Designing a nanobody against the chi subunit of DNA polymerase III

The target is the chi subunit of DNA polymerase III from Betaproteobacteria, possibly just one domain of it, and the binder is a 124-residue nanobody. All structures are predictions, and effects on binding are judged by scoring those models rather than by experiment.

Target sequence: MIDGTEQATLTPAPLPQAGQGRLMGAPVAQAAEGGSPRVVIDFHFNVDHPLIHACRVVRKALGNHRTVLVFSRDAQRLARLDSALWTFSALDFLPHAYADSELADRTPVWLSMTALSDRDRDVLLLLDDEAVPDFGVWFGRFERVIEIVSNEEEDRARARVRFKAYRDSGFAPCSHQIASP

Starting nanobody: QVQLVESVGGLVQPGDSLRLSCAASGPPVNILIWAWFRQVPGKEREFVSHIFDDDNIFYADSVEGRFTISRDSAKRTVYLQMNTLAPEDTAAYYCAALYVNDGNTSLLGALKSWGQGTLVTVSS

Predicted starting complex, target first:
């Protein structure tokens, strides 16, 4: 697979999380500008229902004892995720709080409309349409950054812009096609 | 292993009130969150309310103003006061608790318990 075209860079094989893949199997991630060689950036594309998929990502992270920051500048999107995280599974609920809440330090999942630079989580889950300014520094605070891309063409087009921006900044983002359940 | 037991629900008329309780038994633990959920048959379980050990409270929009959650730490019990009940409130109600065995107040790795559920029926 030749990297460098929009089509070629967005269609790697669908890799399960257990597979090593080219994405990162090694402990040393590809170096990024600014010295962030360990952050893994994953695009999950072909997602039928982004909200439900976001809940699955959060549940998997918590099952692996990882904390999560969910970021979006869209307040309504975060409010919908807030509700969904409580009701996602009949057998679970996923404890969370907005990052500026008194309760934040007690919960493993934070929701935020601002790019937090003074507090750490393990995983960044992005539910936003455009790259955050200064993402190159911000991403380095996380061990993993996850983007979710729906099947809508406009969403795919915006994701290609972000993918290119991350790559041009020295990161090595990977794409994972999500099979329908 | 903390066990949760809800009070008996009931059959009530629209406009009535009903109070549910849920008591924890088992080893002494630090319960950080109590919650109530409900499930209408054939639908997904939905959040109703939760209360933290510092009395911070959240309600689902559908019940805010009508339902009140409270707790009694000495009795290891959570309550749900349901006022102005409507047929749409007919569901199995479940309590839940998130807890830890030490003085940690973080919910990462907290243990969960669920009650068996209790049926509340609001007939027309």
């Amino acid at each position: 697979m030749i990297d460098g075209t929009e089509q070629a860079t967005l269609t790697p094989a669908p890799l399960p999380q257990a597979g090593q893949g080219r994405l990162m199997g090694a402990p040393v991630a590809q170096a990024a500008e600014g010295g962030s060689p360990r952050v893994v950036i994953d695009f999950h594309f072909n997602v039928d229902h982004p909200l439900i998929h976001a809940c699955r990502v959060v549940r998997k992270a918590l099952g692996n004892h990882r904390t999560v920051l969910v970021f979006s500048r869209d307040a309504q999107r975060l409010a919908r995720l807030d509700s969904a995280l409580w009701t996602f599974s009949a057998l679970d609920f996923l404890p969370h709080a907005y990052a500026d809440s008194e309760l934040a330090d007690r919960t493993p999942v934070w929701l935020s409309m601002t790019a937090l630079s003074d507090r750490d989580r393990d995983v960044l889950l992005l539910l936003d349409d455009e790259a955050v300014p200064d993402f190159g520094v911000w991403f380095g605070r996380f061990e993993r950054v996850i983007e979710i891309v729906s099947n809508e063409e406009e969403d795919r087009a915006r994701a290609r812009v972000r993918f290119k921006a991350y790559r041009d900044s020295g990161f090595a983002p990977c794409s994972h096609q999500i099979a329908s359940p | 292993q903390v066990q949760l037991v809800e009070s008996v629900g009931g059959l009530v008329q629209p406009g009535d009130s009903l109070r549910l309780s849920c008591a924890a038994s088992g080893p002494p633990v630090n319960i950080l969150i109590w919650a109530w959920f409900r499930q209408v048959p054939g639908k997904e379980r939905e959040f109703v309310s939760h209360i933290f050990d510092d009395d911070n409270i959240f309600y689902a929009d559908s019940v805010e103003g009508r339902f009140t959650i409270s707790r009694d730490s000495a009795k290891r019990t959570v309550y749900l006061q349901m006022n102005t009940l409507a047929p749409e409130d007919t569901a199995a109600y479940y309590c839940a608790a998130l807890y830890v065995n030490d003085g940690n107040t973080s919910l990462l790795g907290a243990l969960k318990s669920w009650g068996q559920g209790t049926l509340v029926t609001v007939s027309s």

Residues are numbered sequentially along each chain, not by an antibody scheme. The starting design uses its framework as well as two of its binding loops, CDR2 and CDR3. Framework residues F37, R45, F47 and W114 cover the target's W86, A90, L91 and F93. In CDR2, H50 meets the target's W86, F52 and N56 rest on its L103, and D53 and D54 form salt bridges with its R106. In CDR3, A96 and L98 lie against the target's F93, L107 and L108 reach the surface around its P108, and K112 pairs with its D92.

Substitutions always refer to the nanobody, and each step starts from the best design so far and is compared with it.

Step 1. N56E puts a negative charge on a CDR2 residue that rests against the target's L103. The variant underperforms in silico and is dropped. It has no reliable pose, but a charged group plausibly suits a leucine neighbour less well than a neutral amide does, especially with the target's E102 nearby.

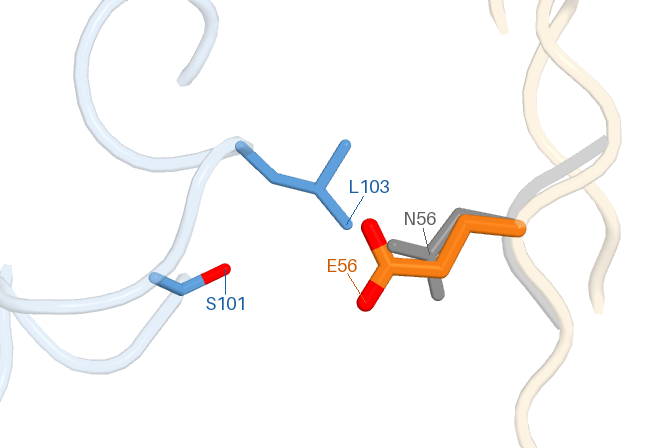
N56E near the target's S101 and L103, with the variant laid onto the earlier pose; in close-ups the old side chain is gray, the new one orange and the target blue. In every panel, a dashed line is a polar contact in that particular model; the discussion ignores those that don't recur across predictions.

Step 2. L32H, D53W and F58V come together. L32 in CDR1 grazes the target's R106, D53 forms a salt bridge with it, and F58 has no lasting contact. The combination is inferior by the score, and its placement is uncertain. Losing the charge pair is a reasonable suspect, though the three effects cannot be separated.

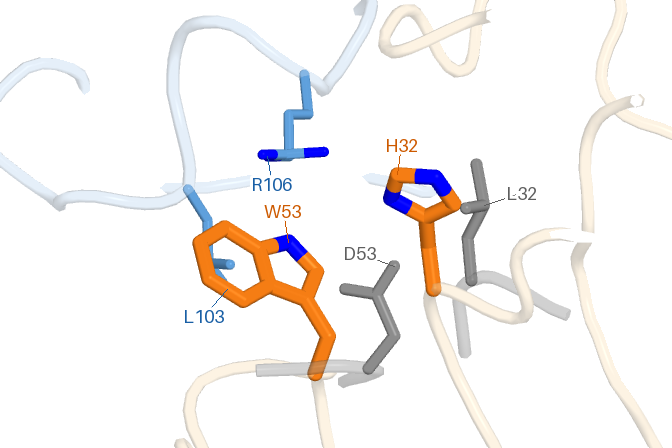
D53W and L32H with the target's L103 and R106.

Step 3. L108V shortens a CDR3 side chain that lies against the target's H65, T67 and P108. This is expected to be a weaker binder. No dependable pose emerges, but valine may lack the reach to engage this part of the surface.

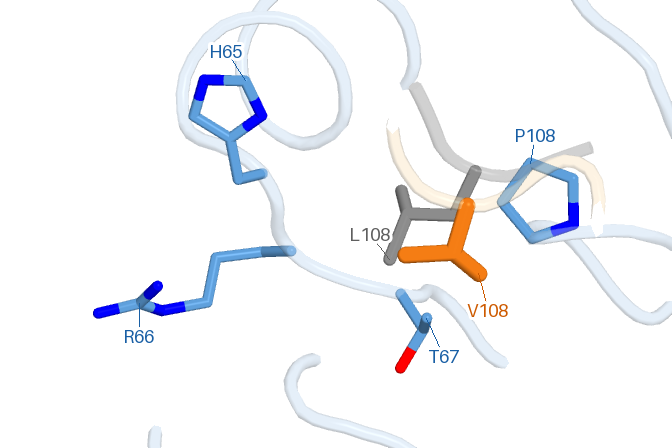
L108V with the target's H65, R66, T67 and P108.

Step 4. L107F places an aromatic ring in CDR3, where leucine touches the target's P95, R106 and T107 and shares a backbone hydrogen bond with R106. By the score, phenylalanine is inferior. The complex is not modelled with confidence; a broad, rigid ring may fit poorly where the two backbones come so close.

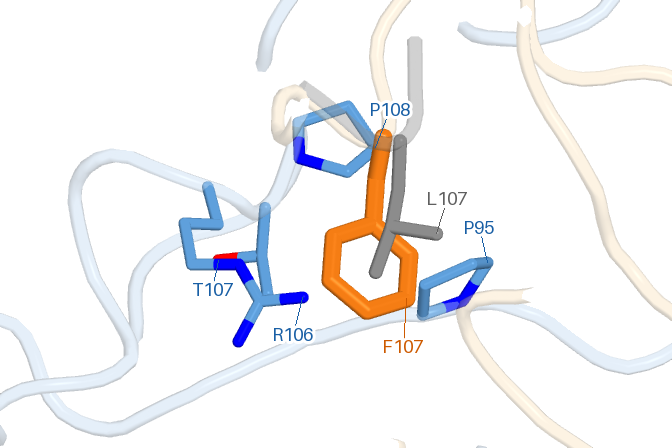
L107F with the target's P95, R106, T107 and P108.

Step 5. L107E replaces the same leucine, which sits against the target's P95, R106 and T107, with an acid. The variant underperforms by a wide margin in silico and has no trustworthy pose. Although an arginine is close, this position probably needs nonpolar packing, and shielding a carboxylate from water is costly.

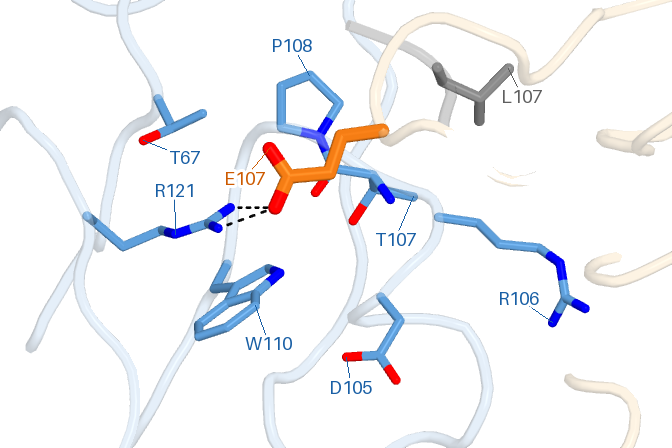
L107E among the target's T67, D105, R106, T107, P108, W110 and R121.

Step 6. F52L, T105L and L108I are made at once. F52 rests on the target's L103, T105 in CDR3 only brushes R106, and L108 meets H65, T67 and P108. The result is expected to be a much weaker binder, with no settled placement. These substitutions look mild, but removing a ring and moving a branch point both change shape, and any of the three could be responsible.

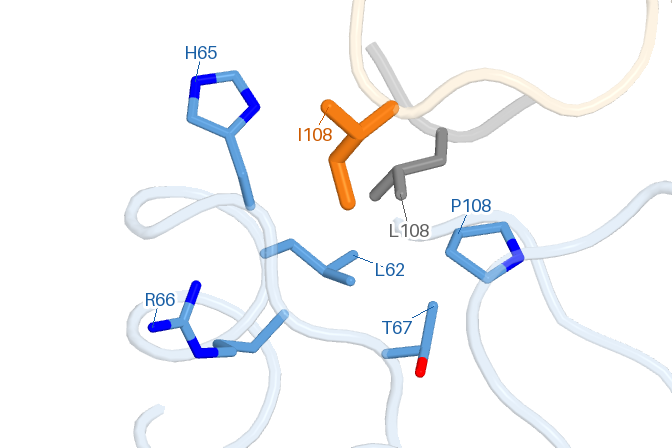
L108I near the target's L62, H65, R66, T67 and P108, with the variant laid onto the earlier pose.

Step 7. K112E reverses the charge of the CDR3 lysine that pairs with the target's D92. It proves inferior by the score, so the starting design still stands. The pose is unresolved, but the likely cause is that an attraction has become a repulsion between two acids.

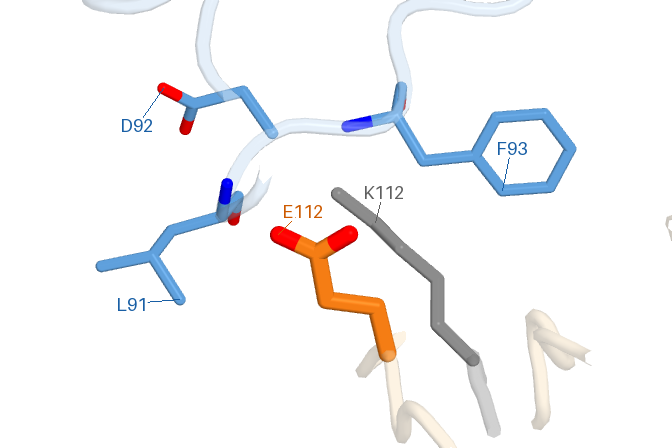
K112E with the target's L91, D92 and F93.

Step 8. D54V, F58K and L107M are combined. D54 pairs with the target's R106 but also sits near its like-charged E102, F58 makes no consistent contact, and L107 touches P95, R106 and T107. The variant outperforms the starting design in silico, and all three substitutions are carried forward. V54 only skims the target's L103 and R106, while K58 forms a salt bridge with its D82. M107 keeps the leucine's packing partners and adds P108, though the backbone hydrogen bond is no longer seen. Relief of repulsion, a new charge pair and a more flexible nonpolar chain could each help, and none can be credited alone.

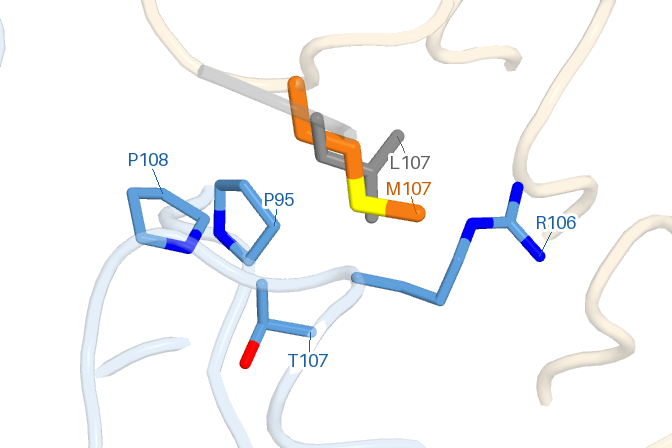
L107M with the target's P95, R106, T107 and P108.

Step 9. L108D puts a short acid in place of the leucine lying on the target's H65, T67 and P108. A much weaker binder is expected, and no clear pose is found. Aspartate gives up nonpolar surface and may also be repelled by the target's D122, which belongs to this side of the site.

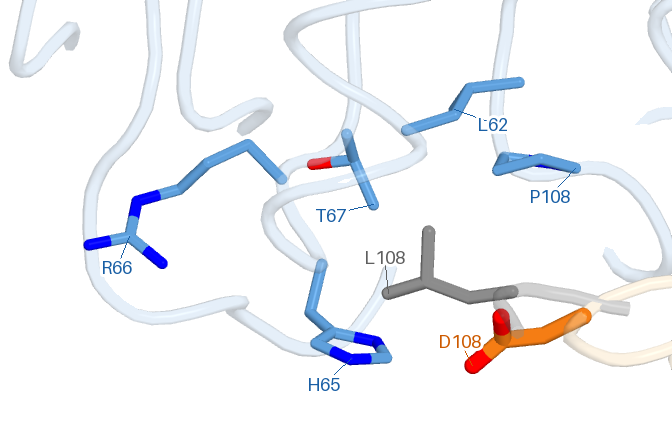
L108D with the target's L62, H65, R66, T67 and P108.

Step 10. L108Y offers a large aromatic side chain to the same patch of H65, T67 and P108. It underperforms the best design so far in silico. The tyrosine loses H65, lies against the target's T67, T107 and P108, and hydrogen bonds to R121 and the backbone of T107. Elsewhere, the nanobody's I33 gains contact with the target's W86. These contacts do not explain the decline, a reminder that added interactions need not improve a design.

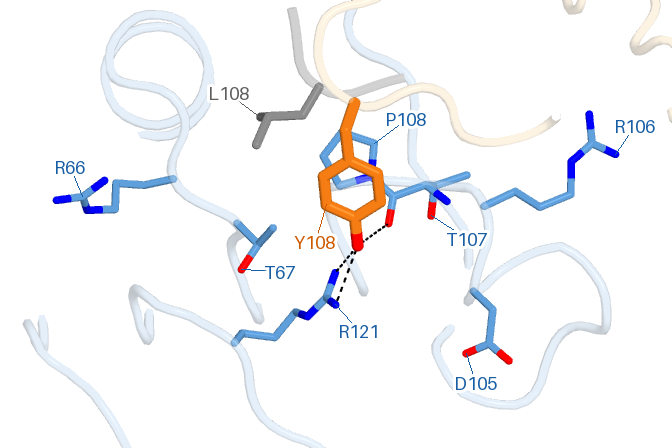
L108Y among the target's R66, T67, D105, R106, T107, P108 and R121.

Step 11. A97P alters a residue at the base of CDR3 that has only glancing contact with the target's F93. The variant is far inferior by the score and cannot be placed reliably. Proline restricts the backbone and removes its amide hydrogen, so it may disturb the neighbouring A96 and L98, both of which lie on the target's F93.

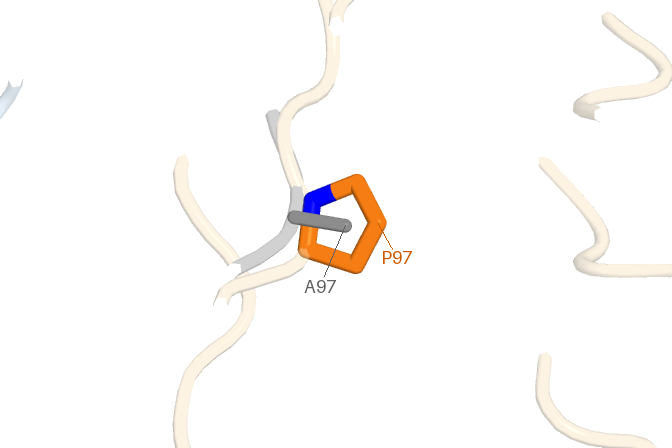
A97P, with no target residue close enough to be drawn.

Step 12. I33L, L98R and L108F arrive together. I33 in CDR1 lightly touches the target's P95, L98 covers F93 and P95, and L108 meets H65, T67 and P108. In silico the trio underperforms heavily, leaving no convincing pose. Forcing a charged arginine onto the nonpolar F93 and P95 is one plausible cause, but it is not tested alone.

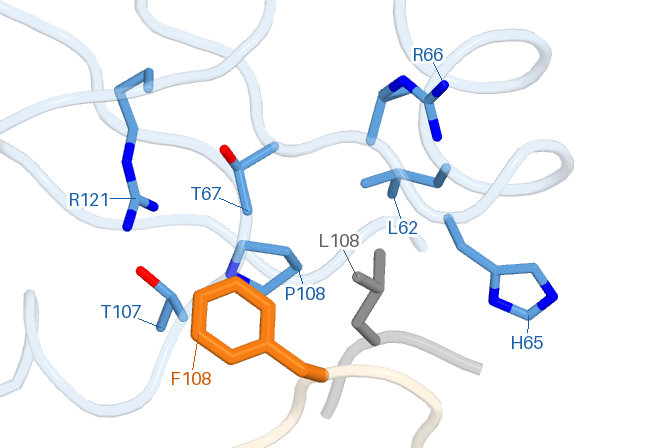
L108F with the target's L62, H65, R66, T67, T107, P108 and R121.

Step 13. H50D exchanges the CDR2 histidine that rests on the target's W86 for aspartate. This is expected to be a far weaker binder. Its pose is uncertain, but a small charged group is probably a poor substitute for a ring lying against tryptophan.

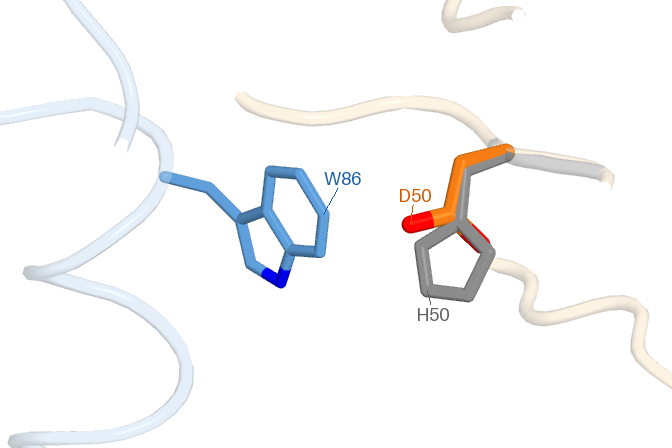
H50D beside the target's W86, with the variant laid onto the earlier pose.

Step 14. L32P, F52L and D53T change CDR1 and CDR2 together. L32 grazes the target's R106, F52 sits on L103, and D53 pairs with R106. The score marks the variant as greatly inferior, and no firm pose results. It removes a ring and a salt bridge while constraining a loop, so the blame cannot be assigned. F52L and the loss of D53 each recur here, but always alongside other changes.

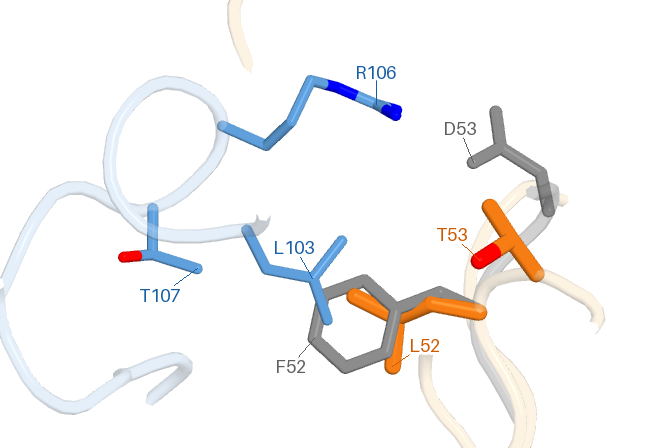
F52L and D53T near the target's L103, R106 and T107, with the variant laid onto the earlier pose.

Step 15. I33R, M107G and L108P are introduced as a set. I33 brushes the target's P95, M107 spans P95, R106, T107 and P108, and L108 touches H65, T67 and P108. The variant underperforms severely in silico and has no dependable placement. Glycine and proline strip away packing and probably reshape CDR3, although the new arginine may also contribute.

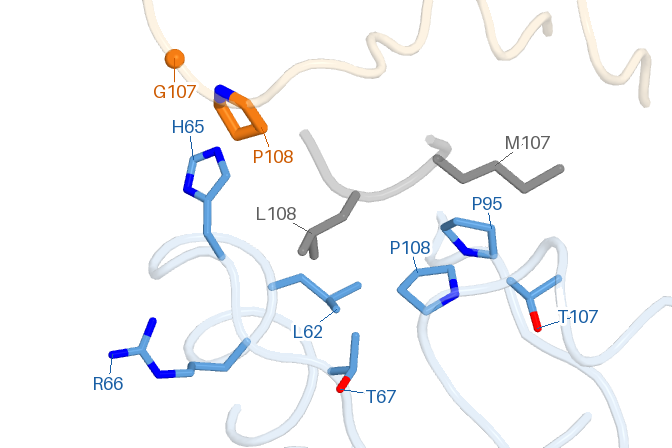
L108P and M107G near the target's L62, H65, R66, T67, P95, T107 and P108, with the variant laid onto the earlier pose.

Step 16. L108R puts a long, positively charged side chain where leucine meets the target's H65, T67 and P108. It is superior by the score and becomes the best design so far. R108 leaves those partners to lie against the target's D122 and form a salt bridge with it. The nanobody's L32, F52 and D53 now pack against the target's R106, while M107 loses P95, suggesting a shift in the pose. Arginine seems to combine the reach and charge needed for D122, which none of the other residues tried here offers.

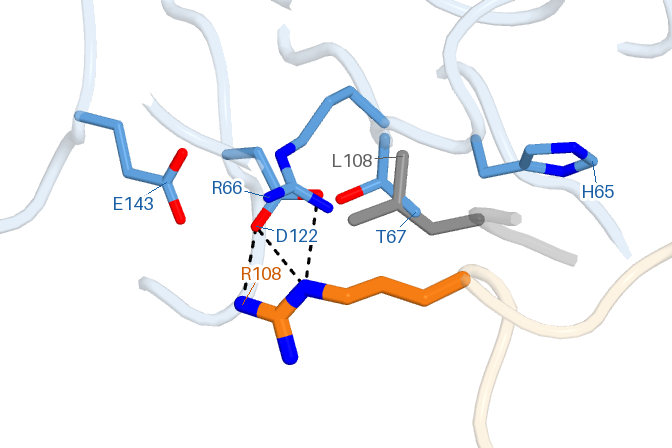
L108R with the target's H65, R66, T67, D122 and E143, with the old binder laid onto the new pose.

Step 17. L32Y, N56T and A110Y are made together. L32 now lies against the target's R106, N56 rests on L103, and A110 in CDR3 just reaches H65. The variant is expected to be a much weaker binder and is set aside. Y32 and T56 keep the same partners, Y110 touches the target's L62, H65 and P108 and hydrogen bonds to the L62 backbone, and the nanobody's L98 gains the target's P108. Nothing in these contacts accounts for so large a drop.

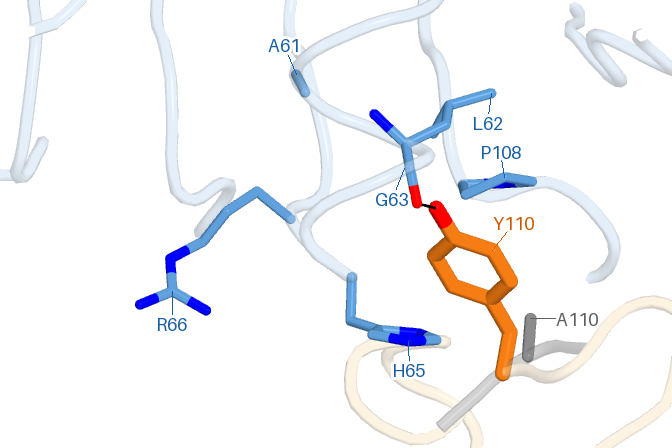
A110Y with the target's A61, L62, G63, H65, R66 and P108.

The best design overall comes from step 16 and carries D54V, F58K, L107M and L108R. It is far superior to the start by the score, though its predicted interface is only moderately confident. The salt bridge between K58 and the target's D82 is not among its final contacts.

Final nanobody: QVQLVESVGGLVQPGDSLRLSCAASGPPVNILIWAWFRQVPGKEREFVSHIFDVDNIKYADSVEGRFTISRDSAKRTVYLQMNTLAPEDTAAYYCAALYVNDGNTSMRGALKSWGQGTLVTVSS

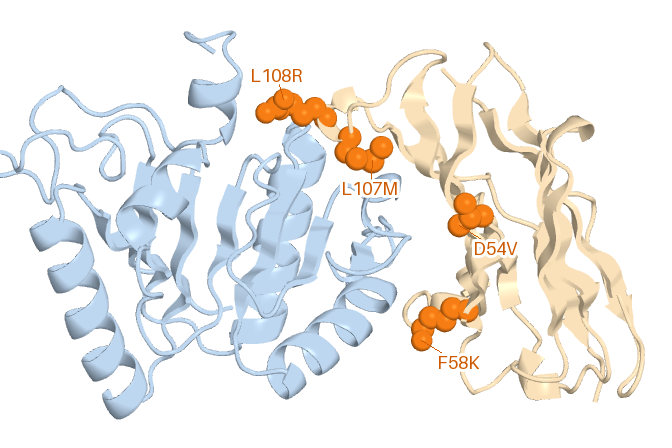
The whole final complex, with the target pale blue, the binder pale orange and the side chains that differ from the start as orange spheres.

The predictions favor a binder that covers the target's W86, F93 and P95 with rings and nonpolar side chains. Here F47 and H50 meet W86, while F37, A96, L98 and W114 gather on F93, and I33 and L98 touch P95. Of these, only H50 is changed alone, so support for the others comes mainly from the modelled contacts.

Around that core, the models favor complementary charges: K112 for the target's D92, a long basic side chain at 108 for its D122, and D53 for its R106, although D53 is never tested separately. Position 107 appears to need a flexible, nonpolar chain such as leucine or methionine along the target's R106 and T107. The target's L103 is served by F52 and a neutral N56.

The predictions argue against acids at nanobody positions 50, 56, 107, 108 and 112, phenylalanine at 107, valine or tyrosine at 108, and proline at 97. They also caution against choosing a substitution simply because it adds contacts.